# Antibody Fv design against a YolD-like family protein from Hymenobacteraceae

Target sequence: MQTYLNTIPIVEKEQIPALHFGKEDVLTDPEARKRRMWDLNRATSLGNVYQGKVEITFQTADGEQRRVDTTVWAVDEKYMTLKAGCSIPVTSIIGIEFF

Starting Fv (heavy chain H: and light chain L:, each numbered sequentially): VH: QVQLVQSGAEVKKPGSSVKVSCKASGGSIDLDVISWVRQAPGQGLEWMGWILPGFDITNYAQKFQGRVIITADESSNTAYMELNSLKSEDTAVYYCAKLSLLKDPTGTLFNAFVLNIWGQGTMVTVSS VL: DIVLTQTPLSLPVSLGDQASISCRSSQSLVNPFGNSSLHWYLQKPGQSPKLLIYKASTRYSGVPDRFSGSGSGTDFTLKISRVEAEDLGVYFCSQTLDGKPITFGAGTKLELK

Predicted complex (target, then binder):
Amino acid sequence: MQTYLNTIPIVEKEQIPALHFGKEDVLTDPEARKRRMWDLNRATSLGNVYQGKVEITFQTADGEQRRVDTTVWAVDEKYMTLKAGCSIPVTSIIGIEFF
Amino acid sequence: QVQLVQSGAEVKKPGSSVKVSCKASGGSIDLDVISWVRQAPGQGLEWMGWILPGFDITNYAQKFQGRVIITADESSNTAYMELNSLKSEDTAVYYCAKLSLLKDPTGTLFNAFVLNIWGQGTMVTVSS
Amino acid sequence: DIVLTQTPLSLPVSLGDQASISCRSSQSLVNPFGNSSLHWYLQKPGQSPKLLIYKASTRYSGVPDRFSGSGSGTDFTLKISRVEAEDLGVYFCSQTLDGKPITFGAGTKLELK
């Protein structure tokens, strides 16, 4: 197993409610922000009709990055809602990986 | 607002195949879930399957498994449904419909997936 | 597959009457968010179905307020408080519970006496 996958820790979705998120958008490029929203909408469709998982990379308030493998249930302008009902602010999301 | 326009009516012989197109305008089908639903004359609605065009993932109703092929072409913004080995009981109007995530007007946190935008329908008649 | 049973199958009315249509599901339609994934459509002759109500009780955009939906879980009702000529046609219930094949009720024909 390659150690490159361990540079950003994976968290369980049950750990997310204890995390704190910053106020500022972690992406400064407007085109990157548009692509993020496009991918979140696709993830929501995948999650709702196929129960497909994605990997979300996000940043906590302390500047640390985390990954979570989960099903996306809903997305609006402010929040992404995961399976189990917890939410991550869209502005804290760095990227979405599709398997 | 997304609109779905389907190909025209077809008359087919038993044992042949039909391929119905469903062109979307006003939005990309890559964000959509496209379902196919049919209705035999004087009968109710029967779901055939859906496609997630952005992922090329399909799911077919068990009744149609092995006979139906649902595809999409992102460059032309068009979904297709092909039904093989046609029989007289396949005579029906075939609809494409968008399965959309609709928000609650009260602003609740989640949405429901609903077949809210329907094509005009394509009559397929199977006769000897 | 989830079976939806509509009653009545035919509902003769006079204009101005109240109409009530029942849909029963073979299993609970409550999704993980606590909503019932049960929807109502009207299909007029020669037309595709049109969405009226989604999530049991939420009116779709442009639907008059004389239409109301109620119920949860397995038992659902569509009511029309005062039937107008434009309301005539076949009403279908449908469910889209996650991970299940989409199914429809057999329909209720609302027609003049």
């Amino acid at each position: 197993m390659q150690t490159y996958l361990n540079t950003i820790p994976i968290v369980e979705k049950e750990q997310i409610p204890a995390l704190h998120f910053g106020k500022e958008d972690v992406l400064t490029d407007p085109e990157a922000r548009k692509r993020r929203m496009w991918d979140l909408n696709r993830a929501t469709s995948l999650g709702n009709v196929y129960q497909g998982k994605v990997e979300i990379t996000f940043q906590t308030a302390d500047g640390e990055q985390r990954r979570v493998d989960t099903t996306v249930w809903a997305v609006d302008e402010k929040y992404m809602t995961l399976k189990a009902g917890c939410s991550i602010p869209v502005t804290s999301i760095i990227g979405i990986e599709f398997f | 607002q997304v609109q779905l326009v389907q190909s025209g009516a077809e008359v087919k012989k038993p044992g042949s195949s039909v391929k119905v197109s469903c062109k979307a305008s006003g939005g990309s089908i890559d964000l959509d879930v496209i379902s196919w639903v049919r209705q035999a004359p004087g009968q109710g609605l029967e779901w055939m399957g859906w496609i997630l065009p952005g992922f090329d993932i399909t799911n077919y109703a068990q009744k149609f498994q092995g006979r139906v092929i649902i595809t999409a072409d992102e460059s032309s913004n068009t979904a297709y449904m092909e039904l093989n080995s046609l029989k007289s009981e396949d005579t029906a109007v075939y609809y494409c419909a968008k399965l959309s995530l609709l928000k609650d007007p009260t602003g609740t946190l989640f949405n429901a997936f609903v077949l809210n935008i329907w094509g005009q329908g394509t009559m397929v008649t199977v006769s000897s | 597959d989830i079976v939806l049973t509509q009653t009545p199958l035919s509902l003769p009315v006079s204009l101005g009457d109240q109409a009530s249509i029942s849909c029963r599901s073979s299993q609970s339609l409550v999704n993980p968010f606590g909503n019932s994934s049960l929807h109502w459509y009207l299909q007029k002759p020669g037309q595709s179905p049109k969405l009226l109500i989604y999530k049991a009780s939420t009116r779709y955009s442009g639907v008059p307020d004389r239409f109301s939906g109620s119920g949860s879980g397995t038992d659902f009702t569509l009511k029309i408080s005062r039937v107008e000529a434009e309301d005539l046609g076949v009403y279908f219930c449908s469910q889209t519970l996650d991970g299940k094949p989409i199914t429809f009720g057999a329909g209720t024909k609302l027609e003049l006496k």

All structures and binding changes are computational predictions, unconfirmed by measurement.

## Round 1: H:F113D + L:P32F

Mutant H:F113D + L:P32F has diminished predicted binding relative to the starting design. Originally, H:Phe113 in CDR-H3 lies against target Ser45, Asn48 and Val49, and L:Pro32 in CDR-L1 against target Trp73. The variant cannot be placed reliably, but a carboxylate plausibly suits the uncharged helical patch less than a phenyl ring does.

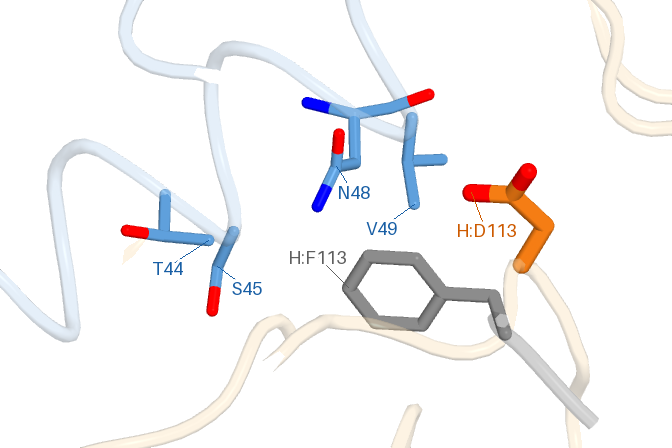
H:F113D near target Ser45, Asn48 and Val49, with the old side chain gray, the new one orange and target residues blue. These views use one predicted model apiece and draw its polar contacts as dashes; the text goes by what most predictions agree on, which may be fewer bonds.

## Round 2: H:L31V + H:L52T

The complex with H:L31V + H:L52T is likely looser than with the running best, still the starting design. H:Leu31 in CDR-H1 contacts target Trp38 and Arg42, while H:Leu52 in CDR-H2 covers target Ser45, Leu46 and Val49. No dependable binding mode emerges; the shorter, β-branched replacements may fall short of the helix.

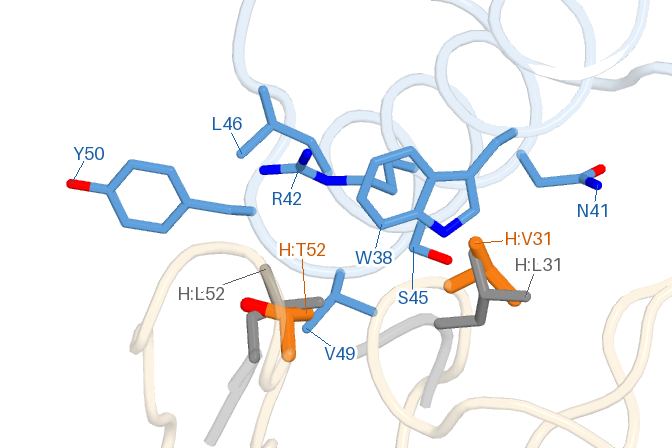
H:L31V + H:L52T with target Trp38, Arg42, Ser45, Leu46 and Val49.

## Round 3: H:L31M + L:D98Q

Under H:L31M + L:D98Q, predicted binding is better. H:Met31 retains target Trp38, exchanges Arg42 for Asn41 and forms a backbone hydrogen bond to Ser45. In CDR-L3, L:Asp98 only grazes target Asn48 and Gln51, whereas L:Gln98 rests on Asn48 and hydrogen-bonds to the Gly47 backbone. Glutamine offers extra reach and a donor that aspartate lacks, though either change could explain the gain. Both enter the running best.

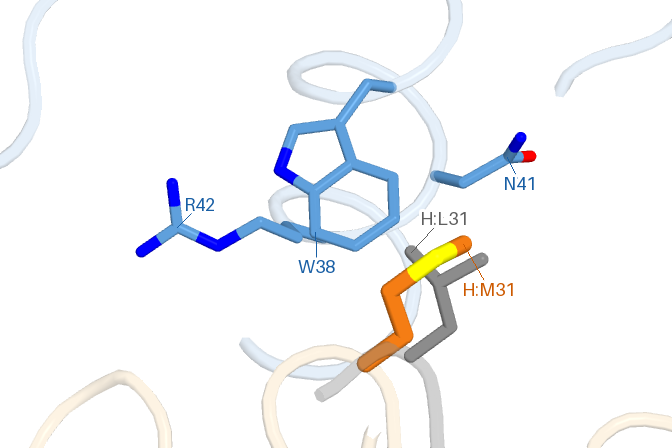
H:L31M with target Trp38, Asn41 and Arg42.

## Round 4: H:D30S + L:N31D

Taken together, H:D30S + L:N31D appear binding-neutral in the model. H:Asp30 in CDR-H1 skims target Trp38 and Arg42, and H:Ser30 settles against Trp38. Neither L:Asn31 nor L:Asp31 engages the target steadily, and H:Leu109 loses target Asp76. These peripheral differences may cancel, and the pair is not retained.

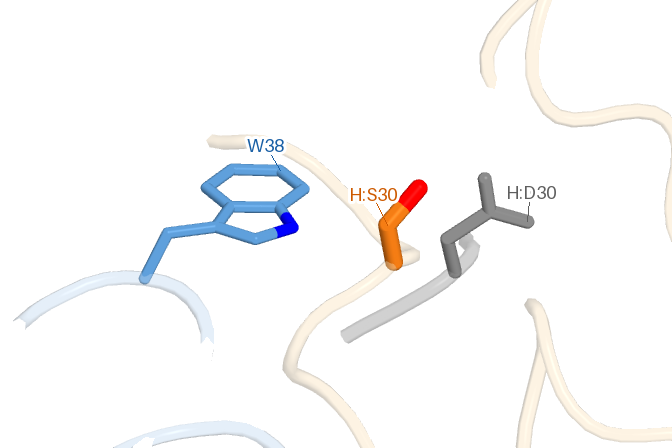
H:D30S beside target Trp38.

## Round 5: H:W50Q + H:L52F + H:L101V

Mutant H:W50Q + H:L52F + H:L101V has greatly enhanced predicted binding. In CDR-H2, H:Trp50 packing against target Val49 and Tyr50 gives way to a hydrogen bond from H:Gln50 to Tyr50. H:Leu52 now contacts only target Leu46, whereas H:Phe52 spans Ser45, Leu46 and Tyr50. In CDR-H3, H:Val101 meets target Asn48 where leucine met Thr44.

Nearby, H:Asn59 gains packing and a hydrogen bond with target Tyr50, and H:Leu99 reaches Val49. Contacts of H:Leu109 with target Asp76 and L:Pro32 with Trp73 disappear. Removing the bulky indole may let polar and aromatic partners surround the tyrosine, but no change is isolated. All three are carried forward.

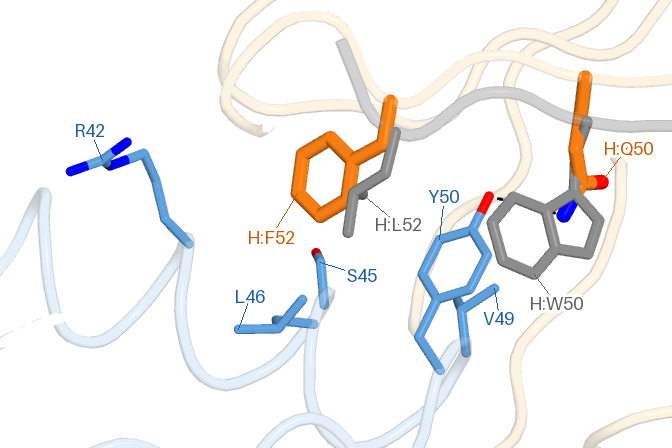
H:L52F + H:W50Q with target Ser45, Leu46, Val49 and Tyr50.

## Round 6: H:F52V + H:L109G

The complex with H:F52V + H:L109G is likely much looser than with the running best, and its geometry is uncertain. H:Leu109 in CDR-H3 only brushes target Thr81 and Gly85, so losing the H:Phe52 ring over Ser45, Leu46 and Tyr50 is the likelier cause. Glycine could also make the loop more flexible.

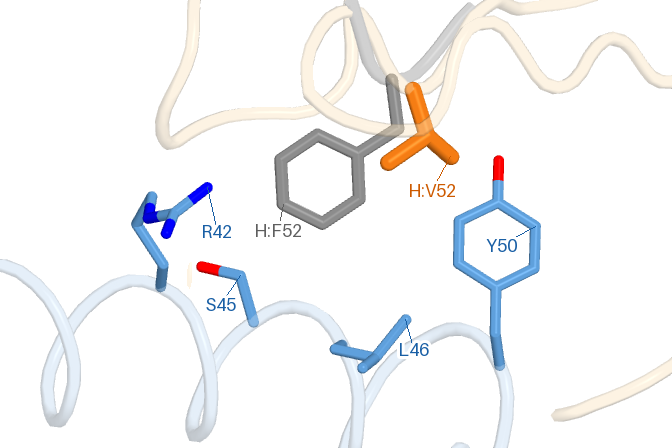
H:F52V superposed on the earlier design's pose, with target Ser45, Leu46 and Tyr50.

## Round 7: H:L99E + L:F33N

Under H:L99E + L:F33N, predicted binding is much worse. H:Glu99 nearly loses the leucine's contact with target Val49. L:Phe33 in CDR-L1 lies against target Trp73 and Lys83, whereas L:Asn33 merely skims Ala74. Polar groups seem poor substitutes at these greasy contacts. The binder shifts, losing the hydrogen bonds from H:Gln50 and H:Asn59 to target Tyr50 and the H:Val101 contact with Asn48.

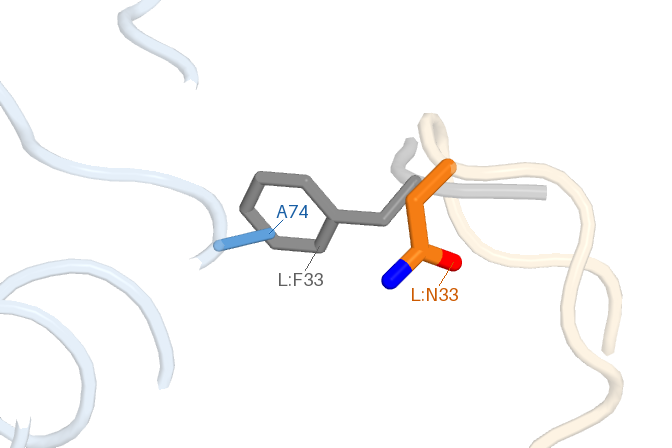
L:F33N near target Ala74, with the old binder superposed on the new pose.

## Round 8: H:D30G + H:F55L

As a pair, H:D30G + H:F55L appear to leave predicted binding unchanged. H:Gly30, like the aspartate, makes only marginal contact. In CDR-H2, H:Leu55 keeps the phenylalanine's contacts with target Leu46 and Phe98 but gives up Arg42, which H:Phe52 picks up. An aliphatic side chain apparently suffices here. Neither change is kept.

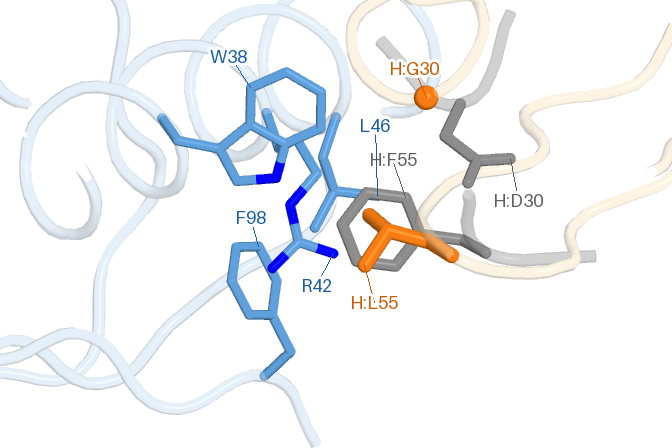
H:F55L + H:D30G with target Trp38, Arg42, Leu46 and Phe98.

## Round 9: H:N111W + L:P32W + L:Q98D

Mutant H:N111W + L:P32W + L:Q98D has sharply diminished predicted binding. In CDR-H3, H:Trp111 trades packing on target Trp73 for a hydrogen bond to its backbone and contact with Ala74. L:Trp32 reaches target Trp73, where proline only grazed Lys83. However, L:Asp98 forfeits the glutamine's hydrogen bonds to target Gln51 and the Gly47 and Asn48 backbones. That loss may dominate, consistent with round 3, although the tryptophans could also contribute.

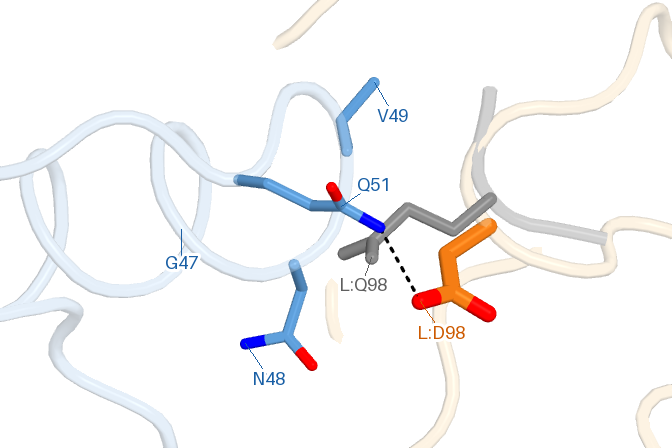
L:Q98D with target Gly47, Asn48 and Gln51.

## Round 10: H:I57R + H:F113W

The complex with H:I57R + H:F113W is likely far looser than with the running best. H:Arg57 in CDR-H2 preserves the isoleucine's packing on target Tyr50 and adds a backbone hydrogen bond to it. H:Trp113 keeps target Asn48, which L:Gln98 now also packs against, but loses Val49. The indole may fit poorly, yet the contacts hardly explain so large a drop.

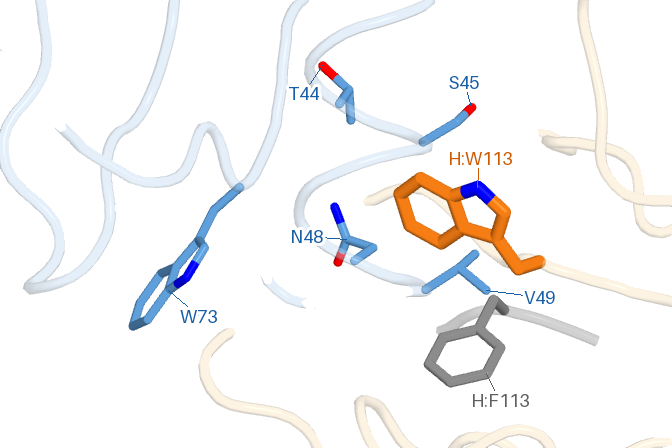
H:F113W with target Ser45, Asn48 and Val49.

## Round 11: H:D30L + H:V33P

Under H:D30L + H:V33P, predicted binding is better. H:Leu30 lies against target Trp38, whereas aspartate scarcely reached Arg42. H:Pro33 keeps the valine's contact with target Val49, and H:Asp32 gains a hydrogen bond to Ser45. Leucine suits an indole surface, and proline may hold CDR-H1 in a favorable shape; their contributions cannot be separated. Both join the running best.

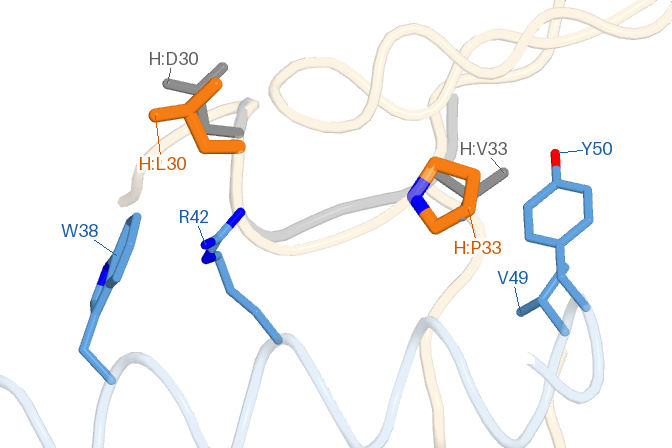
H:V33P + H:D30L with target Trp38, Arg42 and Val49.

## Round 12: H:F52I + H:F55Y + L:Q98H

Taken together, H:F52I + H:F55Y + L:Q98H appear to strongly disfavor binding in the model, and no reliable placement is found. The changes remove the ring over target Ser45, Leu46 and Tyr50, add a hydroxyl near Leu46 and Phe98, and replace the amide bonded to Gly47, Asn48 and Gln51. Any could be responsible, though every β-branched residue tried at H:52 accompanies an uncertain pose.

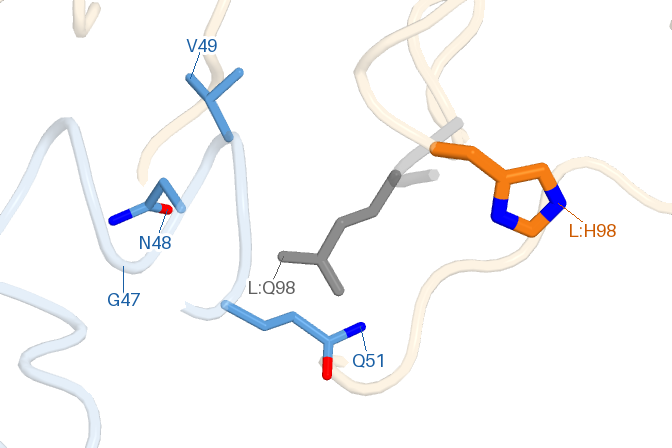
L:Q98H superposed on the earlier design's pose, with target Gly47, Asn48 and Gln51.

## Round 13: H:L30W + H:K103H

Mutant H:L30W + H:K103H has diminished predicted binding. H:Trp30 only skims target Trp38 and Arg42, and H:Ser28 takes up packing on Trp38. In CDR-H3, H:His103 loses the lysine's hydrogen bond to the target Val75 backbone, perhaps for lack of reach. L:Gln98 also loses its bond to target Gly47.

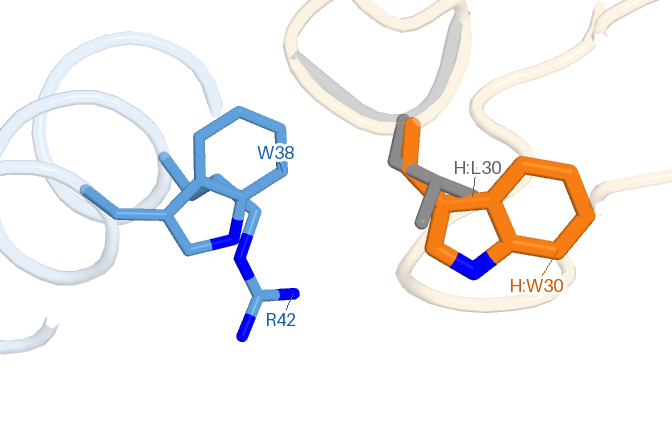
H:L30W with target Trp38 and Arg42.

## Round 14: H:P33L + H:L99I

The complex with H:P33L + H:L99I is likely much looser than with the running best. H:Leu33 contacts target Tyr50 as well as Val49, but H:Ile99 withdraws almost entirely from Val49. Hydrogen bonds from H:Met31 and H:Asp32 to target Ser45, and from L:Gln98 to Gly47, vanish. Shape around Val49 therefore seems to matter beyond hydrophobicity.

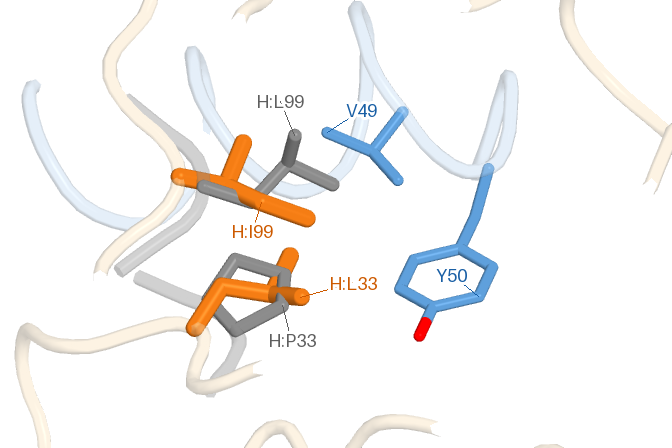
H:P33L + H:L99I with target Val49 and Tyr50.

## Round 15: H:I57M + H:K103G

Under H:I57M + H:K103G, predicted binding is worse. H:Met57 adds target Leu46 to its Tyr50 contact, but H:Asn59 stops packing on Tyr50. H:Gly103 makes no stable contact, so the bond to target Val75 is again lost. Together with round 13, this suggests the lysine matters, although it is never changed alone.

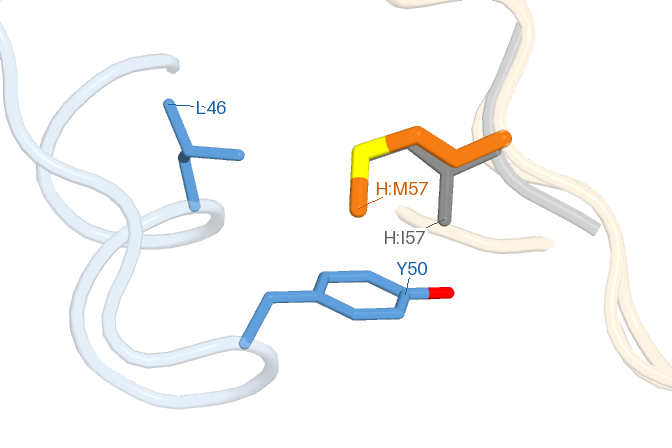
H:I57M with target Leu46 and Tyr50.

## Final design and target preferences

The best design is that of round 11, combining H:D30L + H:L31M + H:V33P + H:W50Q + H:L52F + H:L101V + L:D98Q. It has a confidently modelled interface and is predicted to bind far better than the starting Fv.

Final sequence: VH: QVQLVQSGAEVKKPGSSVKVSCKASGGSILMDPISWVRQAPGQGLEWMGQIFPGFDITNYAQKFQGRVIITADESSNTAYMELNSLKSEDTAVYYCAKLSVLKDPTGTLFNAFVLNIWGQGTMVTVSS VL: DIVLTQTPLSLPVSLGDQASISCRSSQSLVNPFGNSSLHWYLQKPGQSPKLLIYKASTRYSGVPDRFSGSGSGTDFTLKISRVEAEDLGVYFCSQTLQGKPITFGAGTKLELK

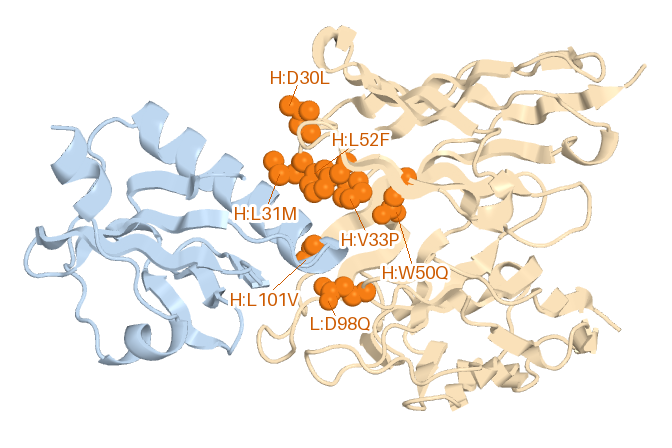
The final complex, with the target pale blue, the binder pale orange and side chains that differ from the start as orange spheres.

The predictions favor closely fitted hydrophobic packing along the target's helical surface from Trp38 to Tyr50. H:Leu30 and H:Met31 cover target Trp38, H:Phe52 and H:Phe55 (or leucine at H:55) cover Leu46, and H:Pro33, H:Leu99 and H:Phe113 surround Val49. H:Val101 meets target Asn48, H:Ile57 meets Tyr50, and L:Phe33 lies against Trp73.

They also favor well-placed polar partners: H:Gln50 and H:Asn59 for target Tyr50, H:Asp32 for Ser45, L:Gln98 for Gly47, Asn48 and Gln51, and H:Lys103 and H:Asn111 for the Val75 and Trp73 backbones.

With the caveat that changes are always tested in combination, the predictions disfavor acidic residues at H:99, H:113 and L:98, β-branched residues at H:52 and H:99, a polar residue at L:33, shortening H:Lys103, and added bulk at H:33 or H:113.